# Tuning a nanobody against a plant ELMO domain protein

How can a binder cover a greasy surface without stranding the polar groups scattered across it? This site, on an ELMO domain-containing protein from asterids, is mostly helical and mixes aromatic and aliphatic side chains with amides and glutamates. Burying hydrocarbon is generally favorable, but a polar group that loses its water needs a new partner.

The target, possibly one domain of a longer protein, is: MGWQGSDPSTDFRGGGYVSLENLIFFAKFYLDAFQSLLHKRDGSRAEWEYPFAVAGINLSFMLVQMLDLQSGKPTTMAGIRFLEFLSEDEMAFDNLYCVAFRLMDAQWLAKRASYMEFNDVLKSTRTQLERELALEDVFSVRDLPAYNLLKR

The starting nanobody, 122 residues long, is: QVQLQESGGGLVQAGGSLRLSCAAAGRTSSILAMGWFRQAPGKEREFVGTMDLIDGRIYYADSVKGRFIISRDNAKNTVYLQMNSLKPEDTAVYYCAAIVAGGLGDESNMYWGQGTQVTVSS

Structure prediction before any mutation:
Amino acid sequence: MGWQGSDPSTDFRGGGYVSLENLIFFAKFYLDAFQSLLHKRDGSRAEWEYPFAVAGINLSFMLVQMLDLQSGKPTTMAGIRFLEFLSEDEMAFDNLYCVAFRLMDAQWLAKRASYMEFNDVLKSTRTQLERELALEDVFSVRDLPAYNLLKR
Amino acid sequence: QVQLQESGGGLVQAGGSLRLSCAAAGRTSSILAMGWFRQAPGKEREFVGTMDLIDGRIYYADSVKGRFIISRDNAKNTVYLQMNSLKPEDTAVYYCAAIVAGGLGDESNMYWGQGTQVTVSS
Repeated sequence: MGWQGSDPSTDFRGGGYVSLENLIFFAKFYLDAFQSLLHKRDGSRAEWEYPFAVAGINLSFMLVQMLDLQSGKPTTMAGIRFLEFLSEDEMAFDNLYCVAFRLMDAQWLAKRASYMEFNDVLKSTRTQLERELALEDVFSVRDLPAYNLLKR
Repeated sequence: QVQLQESGGGLVQAGGSLRLSCAAAGRTSSILAMGWFRQAPGKEREFVGTMDLIDGRIYYADSVKGRFIISRDNAKNTVYLQMNSLKPEDTAVYYCAAIVAGGLGDESNMYWGQGTQVTVSS
């Protein structure tokens, strides 16, 4: 796994390094889920599916923005709850990334999305994660309802 | 922001060839993928093919596989669609699209060109 044939300026100008680390973690800890996304083996997946690496990079950007990580002191519910998770689990961001990727794919399939709806699916994924992070009975990434998507 | 401009459309006889171009301007370094879609009158816009600019992988719709070839010129920020062995059912408006990095909530992650008409006569 790596950035084969990728433009280095794209890989390093935003979430490039974060995305690479996120994908390595995903492959290491959730191999079956990772491979199903990489190969898109579900028969309902038409030729116009989102490209794997494009989704991976934009999910990293979306999470960093959603959690307000650049400020170091988020004021949103999602960011505050995430910092609480991070205090008990150093891999909280990595696990959340894997959840977000599976959730995006599930929403892609549920909406019967095409390449034209890429932005809409990304926003829907963010909205769902924000709702789940706000749930009173969620104390870690593993408690998120969408975490079950990693278990298949 | 990214602006996309298609060119190269026109009228061609069945069995002929055309080459479409899509030039990107603006924040072109944020573009992660560029692709082609088409829309025939009265039909939904459909996927033709896309190039992932990160790893270079190219994906084609089954209806065009083996006949259409996507390529790029990085120096000109341009993606091409070489259309060979054209058929009347390839008649459509062809749109270029790009997916960019770093969509931030209200901003679009996708940009579209204005389209260029391709007409294949029998």

Numbering runs sequentially along each chain, not by an antibody scheme. Every structure and every effect on binding here comes from computational prediction, not measurement.

At the outset, the binder's CDR3 loop lies against target N58, F61, Q65, Y115, M116, F118 and N119. CDR1 and CDR2 meet the target around V54, while framework residues reach its E47, W48, Y115 and M116. Each mutant makes one substitution in the parent sequence, meaning the best design so far.

Mutant 1. For this binder, L104F is predicted to be roughly binding-neutral. The CDR3 leucine rests against target Q65, and the larger phenylalanine also reaches target F61, M62 and L122. An aromatic ring seems well suited to those hydrophobic neighbors, and the contacts do not explain why it brings no gain. The parent sequence keeps L104.

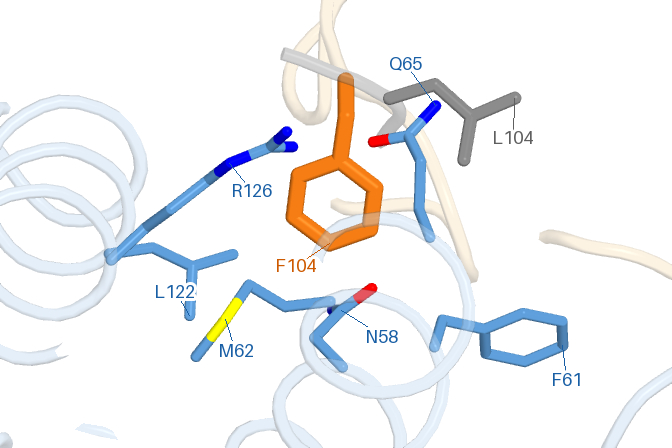
L104F near target F61, M62, Q65 and L122, with the old side chain in gray, the new one in orange and target residues in blue. Each close-up shows one of several predicted models, with close polar atoms joined by dashes; the text goes by what most predictions agree on, which may be fewer bonds.

Mutant 2. After S30T, the modelled affinity for the target is about the same. Threonine adds a methyl group to this CDR1 position, but neither residue makes lasting contact with the target, so the methyl probably has nothing to act on. S30 stays.

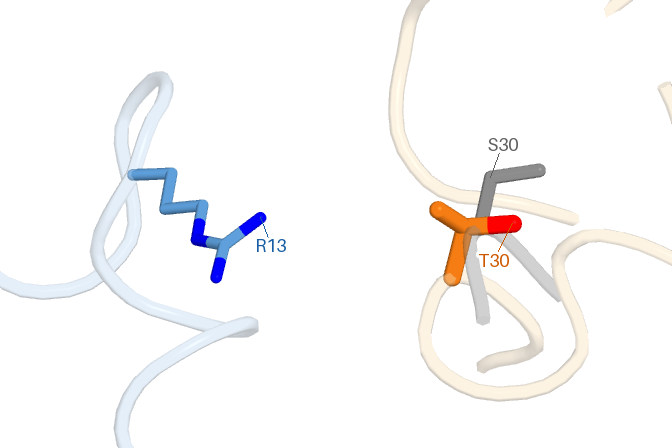
S30T, shown with target R13.

Mutant 3. If D52P is made, binding is expected to be poorer. The CDR2 aspartate only grazes target P51, A53 and V54, yet the proline mutant cannot be placed reliably on the target. Proline restricts the backbone and removes its amide hydrogen, so the cost may lie in the shape of the loop. D52 is retained.

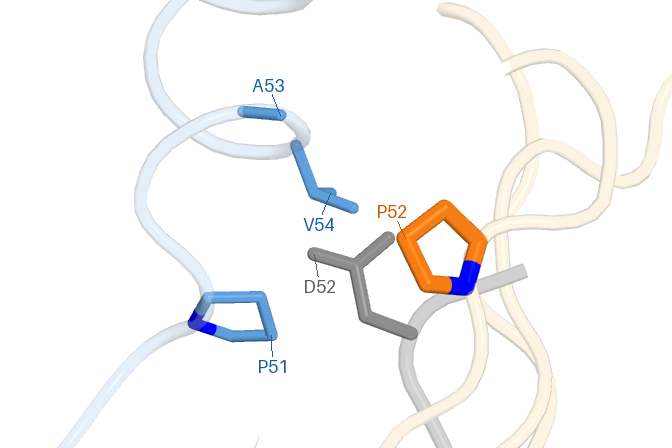
D52P beside target P51, A53 and V54.

Mutant 4. A33N makes predicted binding stronger. In CDR1, alanine scarcely reaches target V54 and Y115, whereas asparagine forms a hydrogen bond with Y115. Binder T50 also gains a hydrogen bond to target W48, and binder A97 settles against target Y115. A short amide appears to have the right reach and polarity to engage the tyrosine. N33 enters the parent sequence.

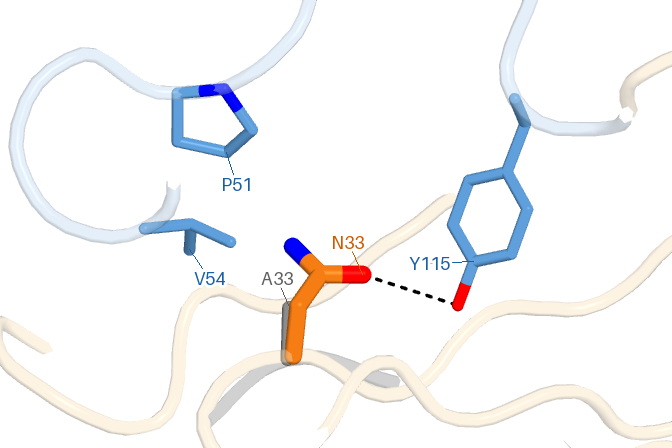
A33N with target P51, V54 and Y115.

Mutant 5. For this binder, N33L hinders binding in the prediction. Leucine touches target P51, V54 and Y115, but its side chain cannot supply the hydrogen bond. Binder F47 picks up contact with target Y115, while binder A97 loses it and binder T50 lets go of target W48. Because leucine and asparagine are similar in size, the comparison suggests that polarity matters more here than filling space. N33 stays.

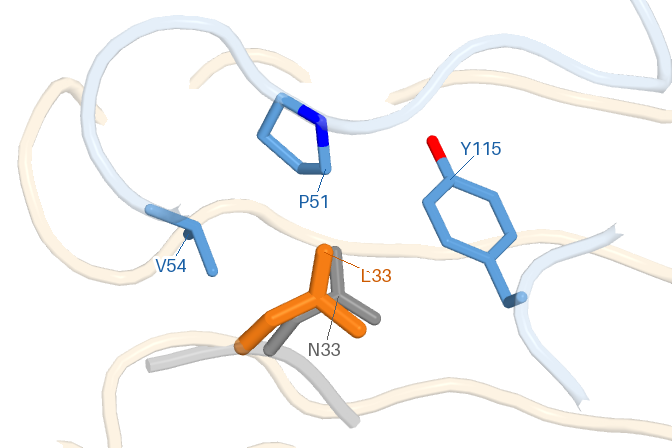
N33L among target P51, V54 and Y115.

Mutant 6. After M110L, the computed affinity is higher. In the parent sequence this CDR3 methionine lies against target Y115 and N119; leucine lies against Y115 and M116. Backbone hydrogen bonds also form from binder N33 and I99 to target Y115, and from binder N109 to target N119. The branched, less flexible leucine may seat the loop so that nearby polar groups line up. L110 is carried forward alongside N33.

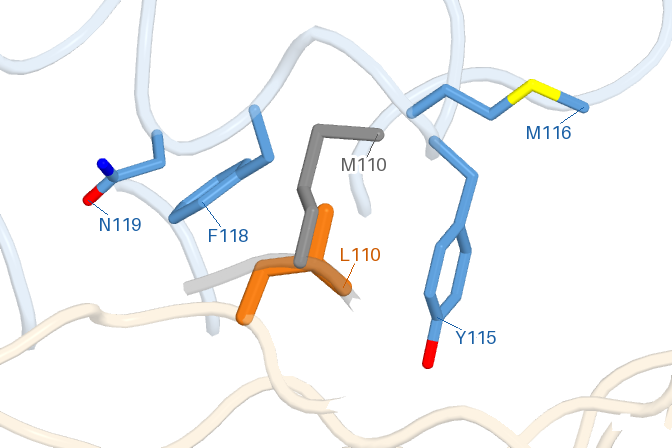
M110L with target Y115, M116, F118 and N119.

Mutant 7. If N33K is made, binding is predicted to be far poorer. Asparagine engages target Y115 through both side-chain and backbone hydrogen bonding. Lysine yields no trustworthy bound arrangement, so its contacts are unknown, but a long, charged chain plausibly fits badly beside target P51, V54 and Y115. Being polar is apparently not enough, and N33 remains.

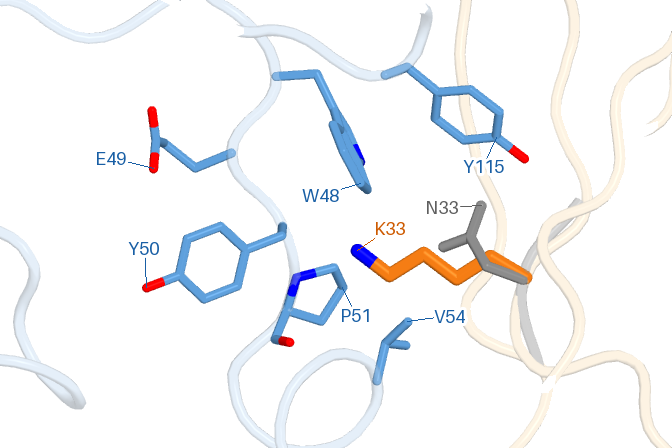
N33K laid onto the parent sequence's pose, with target W48, E49, P51, V54 and Y115.

Mutant 8. L53R makes modelled binding much weaker. The CDR2 leucine sits against target W3, whereas arginine merely brushes target Q4. Binder M34 also loses target W3, and binder N33 loses its backbone hydrogen bond to target Y115. New contacts elsewhere, including binder I54 with target I57, do not compensate. The charge probably disrupts a hydrophobic resting place for the tryptophan. L53 is kept.

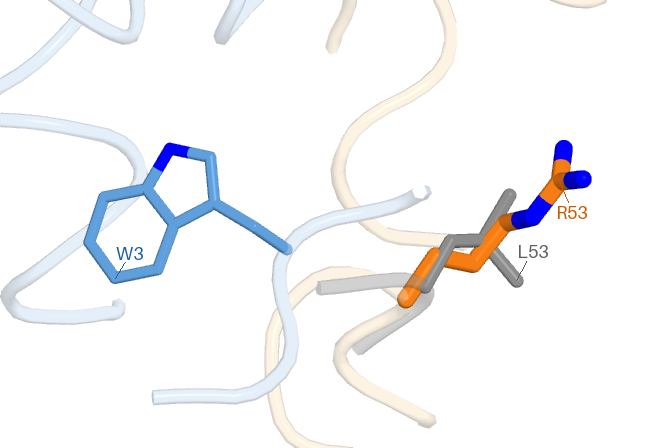
L53R, shown with target W3.

Mutant 9. For this binder, G35P is expected to hinder binding severely. This glycine at the end of CDR1 has only glancing contact with target Y115, and the mutant's position on the target is uncertain. Proline may distort the strand that supports binder N33 and F37, both of which meet that tyrosine. G35 stays.

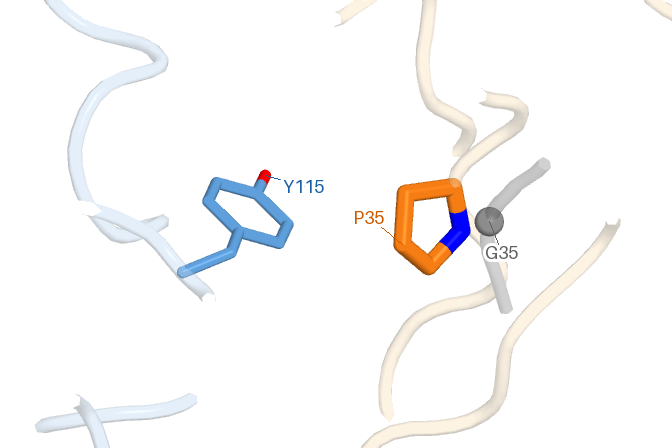
G35P near target Y115.

Mutant 10. After A101P, the predicted affinity is far lower. The CDR3 alanine leans on target F61, and with proline no dependable complex emerges. The flanking binder residues, V100 and G102, make backbone hydrogen bonds to target N58, so a proline between them could upset the geometry those bonds need. A101 is retained.

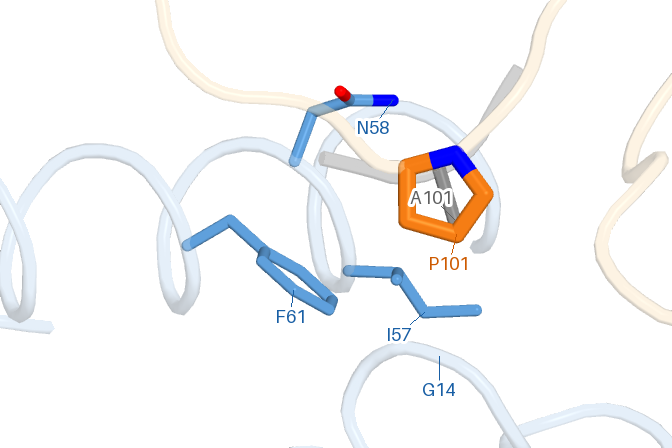
A101P with target G14, I57, N58 and F61.

Mutant 11. If L32Q is made, binding is expected to be much poorer. The CDR1 leucine nestles against target V54 and I57. Glutamine keeps the V54 contact and adds a hydrogen bond to target N58, but gives up I57. Binder N33 loses its backbone bond to target Y115, and binder N74 and V79 part from target W3. The new bond seemingly cannot repay the cost of putting an amide on an aliphatic patch. L32 remains.

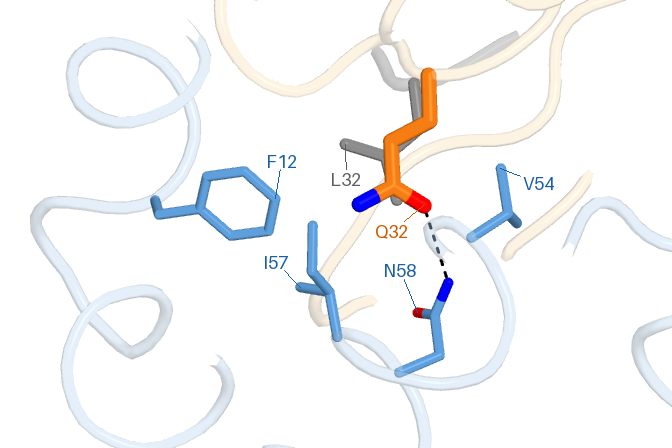
L32Q with target F12, V54, I57 and N58.

Mutant 12. Y59Q makes computed binding stronger. The CDR2 tyrosine has no consistent partner on the target, while glutamine lies against target W48 and hydrogen-bonds to the backbone of target E49. Binder I99 gains contact with target V54, although binder R45 leaves target M116 and binder A97 loses a backbone bond to target Y115. The flexible amide probably reaches a backbone group that the rigid ring cannot. Q59 joins the parent sequence.

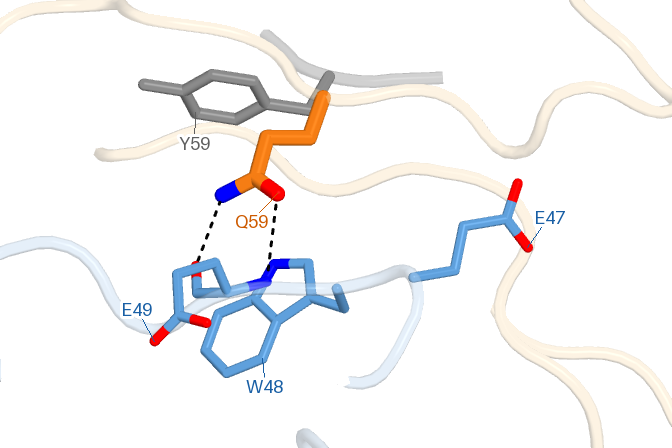
Y59Q beside target E47, W48 and E49.

Mutant 13. For this binder, L104K is close to binding-neutral in the prediction. Leucine rests on target Q65, which lysine only skims. Taken with L104F, this suggests a tolerant position where neither more nor less contact matters much. L104 stays.

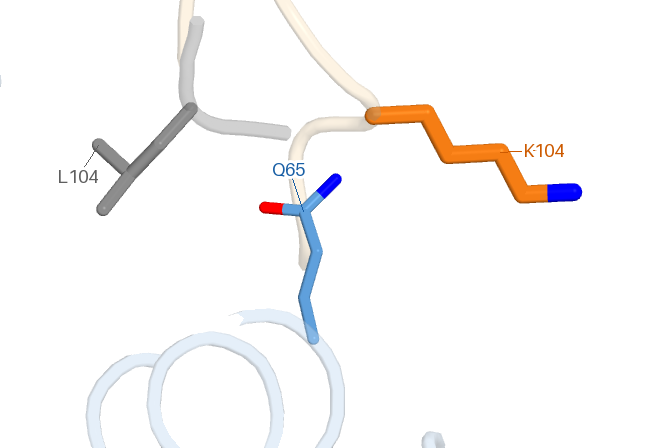
L104K near target Q65, with the old binder laid onto the new pose.

Mutant 14. After G102A, the modelled affinity is essentially unchanged. This CDR3 position keeps its backbone hydrogen bond to target N58, which may be why the added methyl is tolerated. Binder L104 gains contact with target L122 and K123, and binder N109 with target N119, while binder I99 loses target V54. The parent sequence keeps G102.

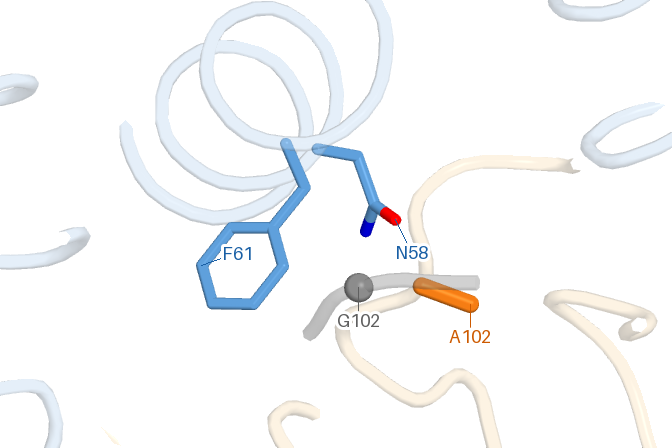
G102A with target N58 and F61.

Mutant 15. If I99V is made, binding is predicted to be far poorer. The CDR3 isoleucine spans target W48, V54, Y115 and F118. Valine, one carbon smaller, keeps Y115 and F118 and the backbone hydrogen bond but no longer reaches W48 or V54. Binder R45 and A97 recover the contacts they lost in mutant 12, without rescuing the result. Isoleucine's extra reach appears to tie separate parts of the site together. I99 is kept.

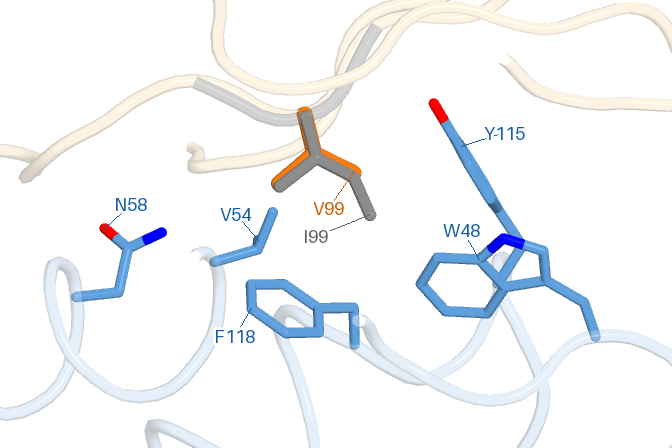
I99V among target W48, V54, N58, Y115 and F118.

The best design overall is mutant 12, which carries A33N, M110L and Y59Q. It is predicted to bind far better than the starting nanobody, and its interface is modelled with confidence.

Its sequence is: QVQLQESGGGLVQAGGSLRLSCAAAGRTSSILNMGWFRQAPGKEREFVGTMDLIDGRIQYADSVKGRFIISRDNAKNTVYLQMNSLKPEDTAVYYCAAIVAGGLGDESNLYWGQGTQVTVSS

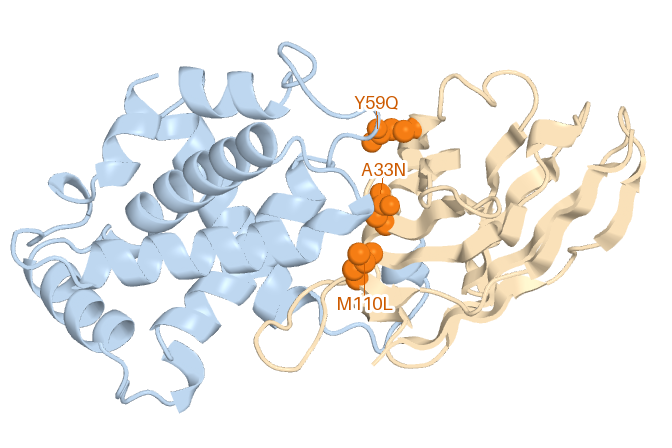
The whole final complex, with the target in pale blue, the binder in pale orange and the side chains that differ from the start as orange spheres.

The predictions favor a binder that surrounds target Y115 with close hydrophobic packing and well-placed hydrogen bonds. On the binder, that means isoleucine at 99 to span target W48, V54, Y115 and F118, leucine at 110 against target Y115 and M116, and a short, neutral amide at 33 to bond with the tyrosine. Farther out, they favor glutamine at binder position 59 for target W48 and the E49 backbone, leucine at 32 for target F12, V54 and I57, and leucine at 53 for target W3. Binder positions 30, 102 and 104 tolerate the substitutions tried, without clear benefit.

The predictions disfavor proline at binder positions 35, 52 and 101, leucine or lysine at 33, a shorter side chain at 99, and the polar or charged replacements tried at 32 and 53. Extra contacts alone are a poor guide: an amide is favored where it finds a partner without displacing useful hydrophobic packing.